The target is Head closure knob, a phage protein of the kind that helps seal the viral head once DNA has been packaged; the chain used here may be only one domain of it. The binder is a minibinder of 84 residues. These structures and binding outcomes were all predicted by computation, and none was measured.

Target sequence: MRYDKKICFVKKSSDPVYNEETGNYDEAEQHREWRSCLISDMGVEMMNFLFGTVESGAKTIALPGSVHIAYDYLEDEEGRRYKAELRQEARHDTIYQVKRLQ

Starting design: GNLHLKSLELTILLVDKDDKVVRRYVVTVDPNLNVKVNDKEVKAVIKDGVLDVRLDDDYSVELSLKSFKNRSVKGVVRIPVPDD

Co-folded model of the target and the binder:
Amino acid sequence: MRYDKKICFVKKSSDPVYNEETGNYDEAEQHREWRSCLISDMGVEMMNFLFGTVESGAKTIALPGSVHIAYDYLEDEEGRRYKAELRQEARHDTIYQVKRLQ
Amino acid sequence: GNLHLKSLELTILLVDKDDKVVRRYVVTVDPNLNVKVNDKEVKAVIKDGVLDVRLDDDYSVELSLKSFKNRSVKGVVRIPVPDD
Repeated sequence: MRYDKKICFVKKSSDPVYNEETGNYDEAEQHREWRSCLISDMGVEMMNFLFGTVESGAKTIALPGSVHIAYDYLEDEEGRRYKAELRQEARHDTIYQVKRLQ
Repeated sequence: GNLHLKSLELTILLVDKDDKVVRRYVVTVDPNLNVKVNDKEVKAVIKDGVLDVRLDDDYSVELSLKSFKNRSVKGVVRIPVPDD
């Protein structure tokens, strides 16, 4: 199997940091981790199962090994954001079935 | 809000490179959120609308249940496994 694409696991930092000089809270930073993966269009049978209909922009994302990265959303190389609806952990692969976010 | 499921059945087929089924898991969730794997009730975690269930030592699934509210759904998923 060829893992020729990349996907980013994006996690917002926990809390805004109080800035004593301004008297305001600074915005939380993002933690971003890129991983090699295979990205394919989600099959119609899987879309019907997960969503009850065909869903534009739904993807299947396969990564080698067991993936234990905390995240809030996934982002591809073009900046498209995704929410995972199903995560499947197998002996040598982790597979995310994802829906496009706006 | 409350998850309002009717019934959910997901058949997970682990297949080898010859498309032969080497393991089969049938996961069911009833309206009372009782979870079974291959007709045996299992201790599964449902938190924030996400089902987390261990199928065996090597395989697990995490499934968002929000998409299934008010639907009776039956699905089949094929997962390729490495040849050992």

The site on the target combined a short helix, E45 to F51, with a strand, E85 to A90, that led through a loop at R91 and H92 into a second strand containing D93 and I95. Its chemistry was mixed: M46, F49, L50 and L86 offered greasy surface, while E85, R87, Q88 and R91 offered charge or polarity.

The starting design set its own strand, S60 to S64, beside the target's strand, with backbone hydrogen bonds to E85, R87 and E89. Its L8, L10, L63, F68 and V73 gathered around the target's F49, and its D58 and D84 formed salt bridges with R91. Edits were tried one step at a time on the incumbent, meaning the best design so far. An edit was carried forward only if the new design ranked above the incumbent.

Step 1: I79T

On the binder's last strand, I79 was replaced by threonine. Predicted affinity was higher, and T79 was carried forward. I79 had rested against the target's Q88; T79 made a hydrogen bond to it instead. The binder's Y59 also gained a hydrogen bond and packing with Q88, and its R23 no longer sat near the like-charged R91. A plausible reason is that a polar side chain suits the polar Q88 better than a purely greasy one.

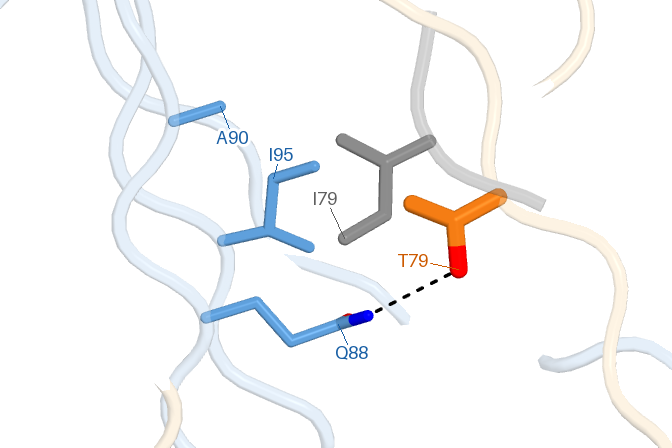
Close-up of I79T, with the old side chain in gray, the new one in orange and the target's Q88, A90 and I95 in blue. The close-ups each come from a single predicted structure, whose polar contacts are dashed; a bond that most other predictions lack is treated as absent in the text.

Step 2: V61N

V61, in the middle of the binder strand that pairs with the target, was changed to asparagine. The edit was computed to be highly unfavorable, and V61 stayed. The valine had lain against the target's Q88. With N61, the prediction no longer settled on a trustworthy placement of the binder, so no new contacts can be read. Perhaps the polar amide was a poor substitute for a compact greasy side chain here.

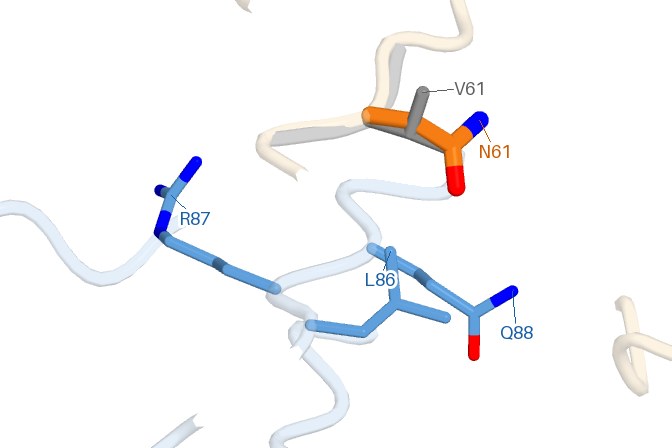
Close-up of V61N, with the target's L86, R87 and Q88.

Step 3: L8K and L63K

Two leucines were changed to lysine together, L8 on the binder's first strand and L63 on its pairing strand. The double variant was expected to be a far weaker binder, and the incumbent was kept. Both leucines had sat against the target's F49, and L63 had also touched L86. No reliable pose came back for the variant. Placing two positive charges against greasy surface is a likely cause, though this step cannot divide the blame between them.

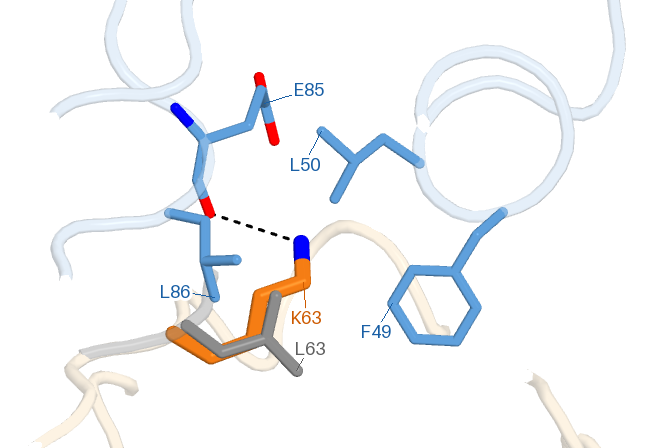
Close-up of L63K, with the target's F49, L50, E85 and L86.

Step 4: E62G

E62, on the pairing strand, was cut back to glycine. The result was inferior by the score, and E62 was retained. In the incumbent, E62 used its backbone to hydrogen-bond with the backbone of the target's R87, while its side chain packed against R87 and formed a salt bridge with it. G62 kept only the backbone bond. The binder's S67 and R71 picked up hydrogen bonds to E85 and to the backbone of L50, but L8 and L63 lost their contact with F49. The simplest inference is that the missing side chain left R87 without a partner.

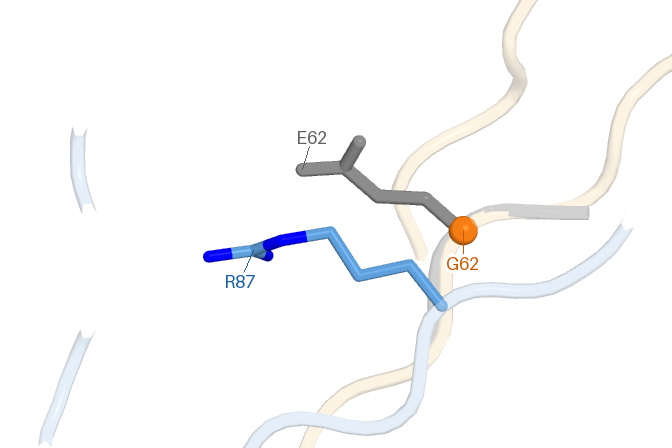
Close-up of E62G, with the target's R87.

Step 5: S67Y

In the loop after the pairing strand, S67 was replaced by tyrosine. This was predicted to be deleterious, so S67 remained. The serine side chain had hydrogen-bonded to the backbone of the target's L50. Y67 gave that up, yet it packed against L50, F51 and E85 and reached K99 with a hydrogen bond, while the binder's K66 gained a salt bridge with E85. On contacts alone the variant looks richer, so they do not explain the drop; the ring's bulk may have been costly in this loop.

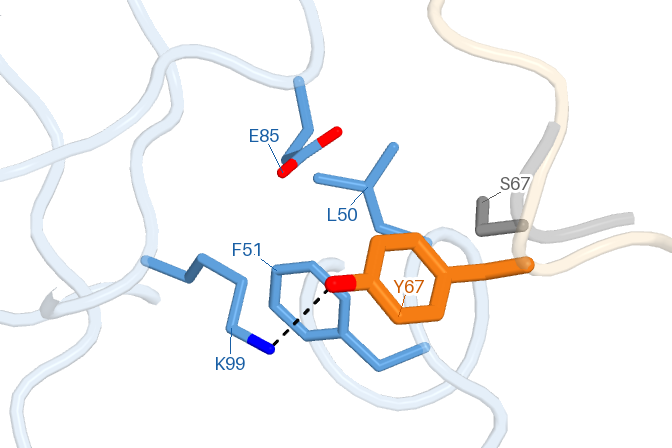
Close-up of S67Y, with the target's L50, F51, E85 and K99.

Step 6: E62Q

The position from step 4 was tested again, this time with glutamine. The edit was predicted to be neutral, and the incumbent, with E62, stood. Q62 kept the backbone bond with the target's R87 and the packing against it, and exchanged the salt bridge for a side-chain hydrogen bond. Set beside E62G, this suggests that a polar side chain long enough to engage R87 matters more here than a full negative charge.

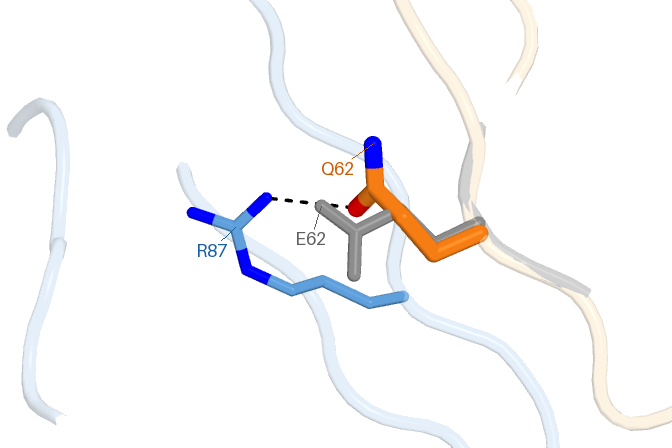
Close-up of E62Q, with the target's R87.

Step 7: L63Y

L63 was changed to tyrosine, on its own. Predicted affinity was lower, and the leucine was kept. Y63 still covered the target's F49 and L86, so the direct contacts hardly changed. The difference showed next door: the binder's E62 lost both its packing and its salt bridge with R87, and V61 moved its contact from Q88 to L86. The larger aromatic side chain probably disturbed its neighbors on the strand.

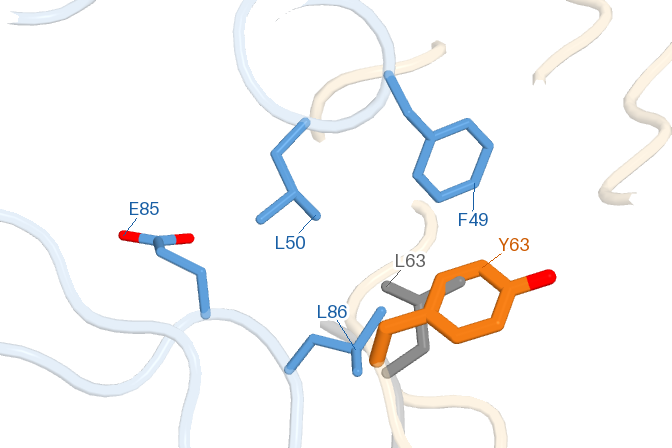
Close-up of L63Y, with the target's F49, L50, E85 and L86.

Step 8: V61Y

V61 was edited once more, now to tyrosine. The variant was expected to be a weaker binder, and V61 stayed in place. Y61 touched the target's L86 as well as Q88 and added a hydrogen bond to Q88. In the same model, the binder's Y59 lost its own hydrogen bond and packing with Q88. One reading is that the bulky newcomer took over a partner that Y59 was already using.

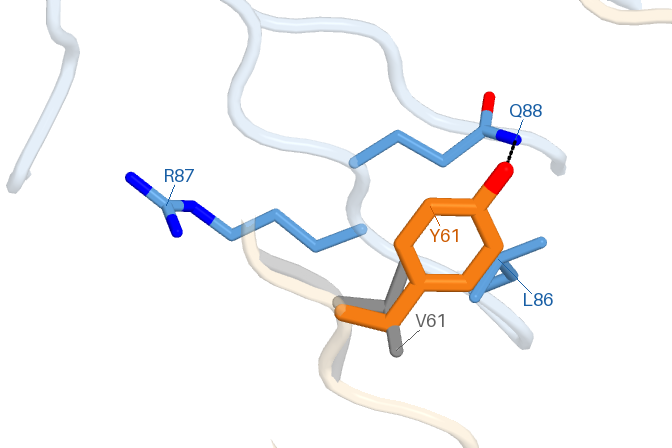
Close-up of V61Y, with the target's L86, R87 and Q88.

Step 9: V77N

On the binder's last strand, V77 was replaced by asparagine. By the score, the variant was inferior to the incumbent, which kept V77. The valine had lain against the target's M46. N77 held that contact and gained a hydrogen bond to Q88, and the binder's R71 gained one to the backbone of F49, but Y59 lost its contacts with Q88. A polar amide is a less natural companion for the greasy M46, which may be part of the cost.

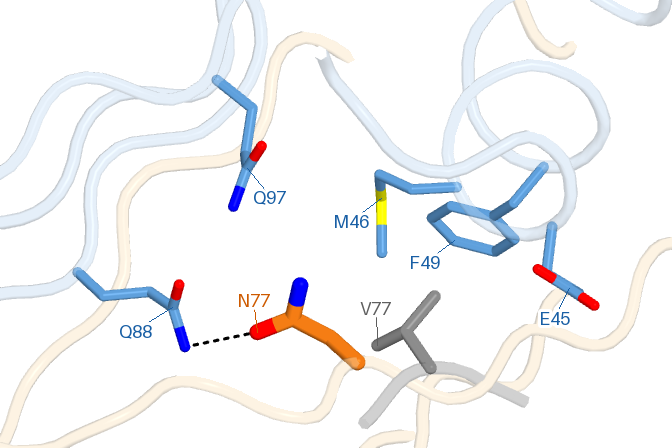
Close-up of V77N, with the target's E45, M46, F49, Q88 and Q97.

Step 10: L63R

L63 was changed to arginine, with nothing else altered. The edit was computed to be strongly unfavorable, and L63 survived again. The leucine's contacts with the target's F49 and L86 could not be compared with new ones, because the predicted placement was not dependable. A positive charge facing those two greasy residues is the likely difficulty, in keeping with the lysine pair of step 3.

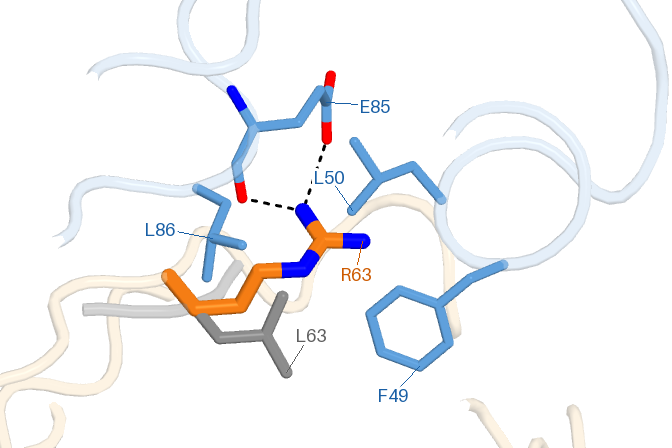
Close-up of L63R, with the target's F49, L50, E85 and L86.

Step 11: S60H

S60, near the start of the pairing strand, became histidine. No real change in affinity was predicted, and the incumbent, with S60, was left as it was. Before and after, residue 60 met the target through the same backbone-to-backbone hydrogen bond with E89. Neither side chain made a listed contact of its own, which fits the flat result.

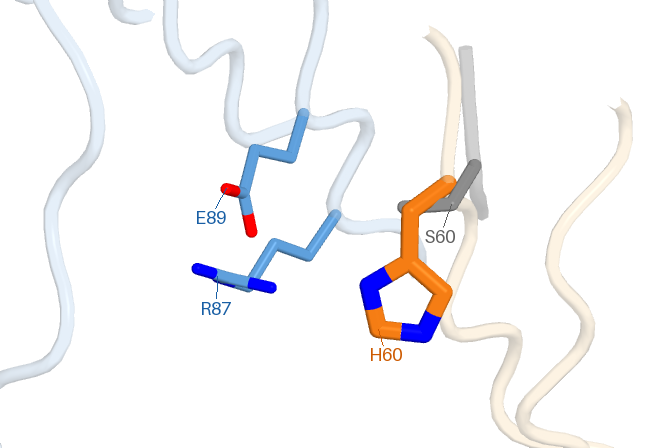
Close-up of S60H, with the target's R87 and E89.

Step 12: R71G

In the loop before the binder's last strand, R71 was cut back to glycine. The design was expected to be a much weaker binder, and R71 was kept. The arginine had only grazed the target's F49 and G52, so lost contacts do not account for so large a fall. The variant also had no trustworthy pose. Glycine is unusually flexible, and a looser loop is one possible cause.

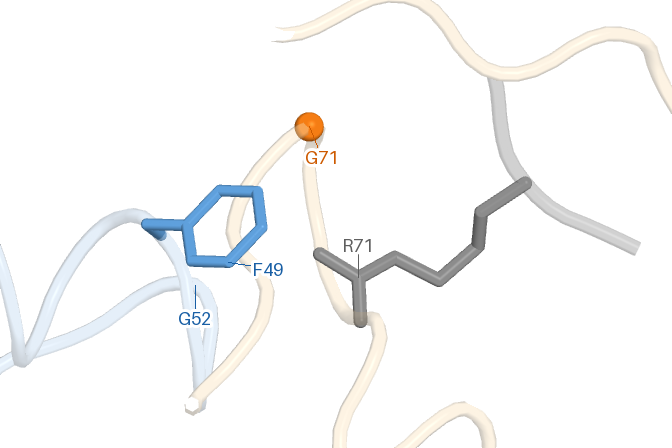
Close-up of R71G, the variant laid onto the earlier design's pose, with the target's F49 and G52.

Step 13: P82D

Near the binder's C-terminal end, P82 was replaced by aspartate. The new design was far superior by the score and became the incumbent, now carrying T79 and D82. The proline had packed against the target's A90, H92 and D93. D82 kept the contact with H92, and its backbone formed a hydrogen bond to D93; elsewhere, the binder's V61 gained contact with L86. An acidic side chain may suit the polar H92 better than proline does, though these modest changes do not fully explain so large a gain.

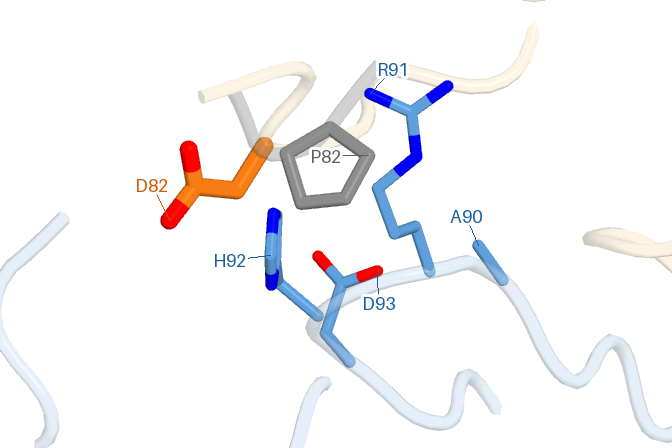
Close-up of P82D, with the target's A90, R91, H92 and D93.

Step 14: V61N

The asparagine of step 2 was tried again on the new incumbent. It was once more predicted to be severely deleterious, and V61 was kept. V61 now touched both L86 and Q88 of the target; N61 kept only L86. This leaves a polar amide against a greasy leucine, with no hydrogen bond to Q88 in return, a poor exchange that may underlie the loss.

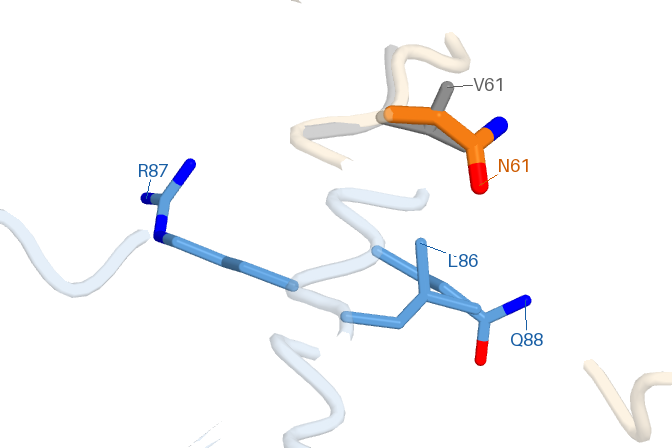
Close-up of V61N on the later incumbent, with the target's L86, R87 and Q88.

Step 15: V77S and D83S

V77 on the last strand and D83 in the C-terminal loop were both changed to serine. Predicted affinity fell, and neither edit was carried forward. V77 had packed against the target's M46 and F49; S77 gave up both and made a hydrogen bond to Q88. D83 had come only marginally near R91, and S83 had no steady contact at all. The loss of greasy cover at position 77 is the more visible change and agrees with V77N, but the two edits were not separated.

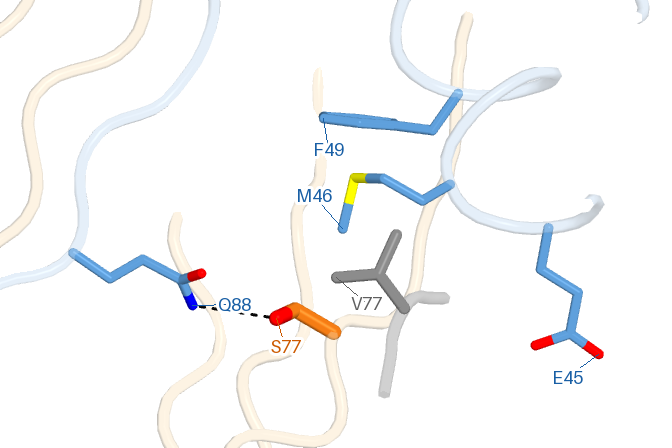
Close-up of V77S, with the target's E45, M46, F49 and Q88.

Step 16: L10I and V73R

L10 on the binder's first strand became isoleucine, and V73 on its last strand became arginine. Together they were computed to be favorable, and the incumbent now held I10, R73, T79 and D82. I10 packed against the target's F49 just as L10 had. R73 also kept its predecessor's contact with F49 and added a side-chain hydrogen bond to that residue's backbone. The binder's T79 gained contact with I95, while L63 lost F49. Arginine's long chain, greasy along its length and polar at its tip, could serve both roles, but the pair was never split, so the credit remains shared.

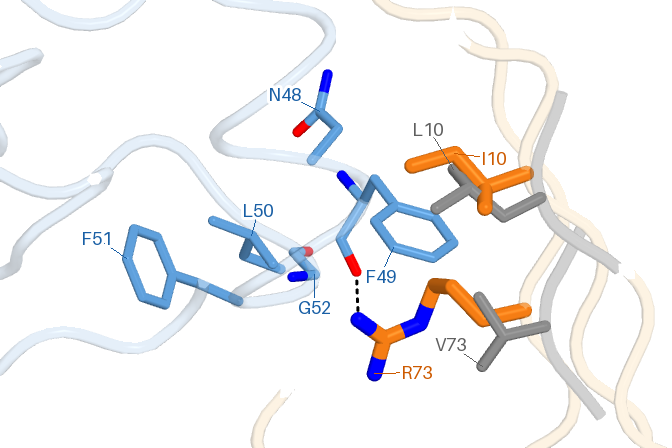
Close-up of V73R and L10I, with the target's N48, F49, L50, F51 and G52.

Step 17: I10L and T79I

Both positions were returned to their starting residues, I10 to leucine and T79 to isoleucine, while R73 and D82 stayed. The variant was expected to be a far weaker binder, and the incumbent stood. L10 still packed against the target's F49. I79 lost the hydrogen bond to Q88 and kept only faint contact with M46, Q88 and I95. The binder's V61, V81 and D82 also lost their contacts with L86, A90 and H92. Losing the polar link to Q88 fits the result of step 1, but the leucine's share is unknown.

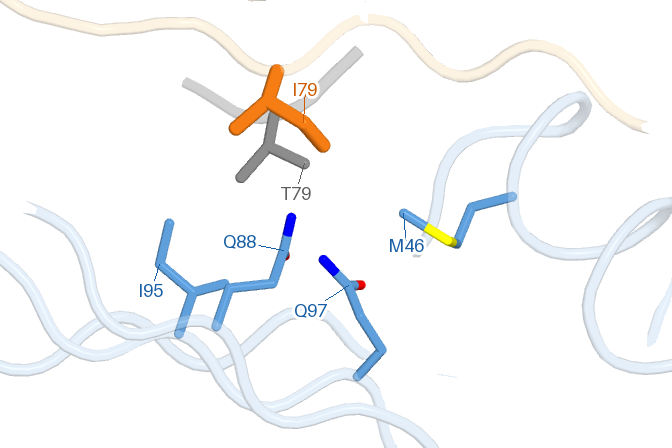
Close-up of T79I, with the target's M46, Q88, I95 and Q97.

The design left standing

The best design overall was the incumbent from step 16, which differed from the start by L10I, V73R, I79T and P82D. It was predicted to bind far better than the starting design, with a confidently modelled interface.

Final design: GNLHLKSLEITILLVDKDDKVVRRYVVTVDPNLNVKVNDKEVKAVIKDGVLDVRLDDDYSVELSLKSFKNRSRKGVVRTPVDDD

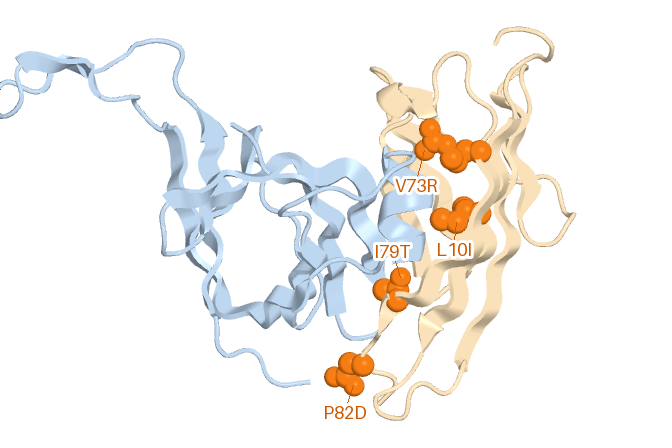
The whole final complex, with the target in pale blue, the binder in pale orange and the side chains that differ from the start as orange spheres.

What this target wants from a binder

The predictions favor a binder strand paired with the target's E85 to E89, with side chains chosen to match each neighbor. At position 61, a compact greasy valine was preferred: asparagine failed badly twice, and tyrosine was also worse. Position 62 needs a polar side chain that can engage R87; glutamate and glutamine ranked about equally, and glycine fell behind. Position 63, facing L86 and close to F49, favors leucine, with tyrosine worse and arginine much worse; lysine also did badly, though only alongside L8K. Position 60 works through its backbone and tolerated either serine or histidine.

Around the helix, valine at 77 suits M46. Asparagine there was predicted to be worse, as was serine, though the serine came with D83S. Arginine at 73 appears useful beside F49, but it was tested only together with L10I, so neither edit has proven value by itself. In the nearby loops, the small S67 was preferred to tyrosine, and R71 should not be reduced to glycine, although its contacts do not show why.

Toward the target's second strand, threonine at 79 was favored over isoleucine, most clearly in step 1, where it changed alone and gained a hydrogen bond to Q88. Aspartate at 82, beside H92 and D93, was strongly preferred to proline. What to avoid, on these predictions, is positive charge against F49 and L86, polar amides in place of the valines at 61 and 77, and bulky aromatics squeezed into the pairing strand at 61 or 63. An added contact is not a gain in itself: several variants formed new hydrogen bonds and were still predicted to bind less well.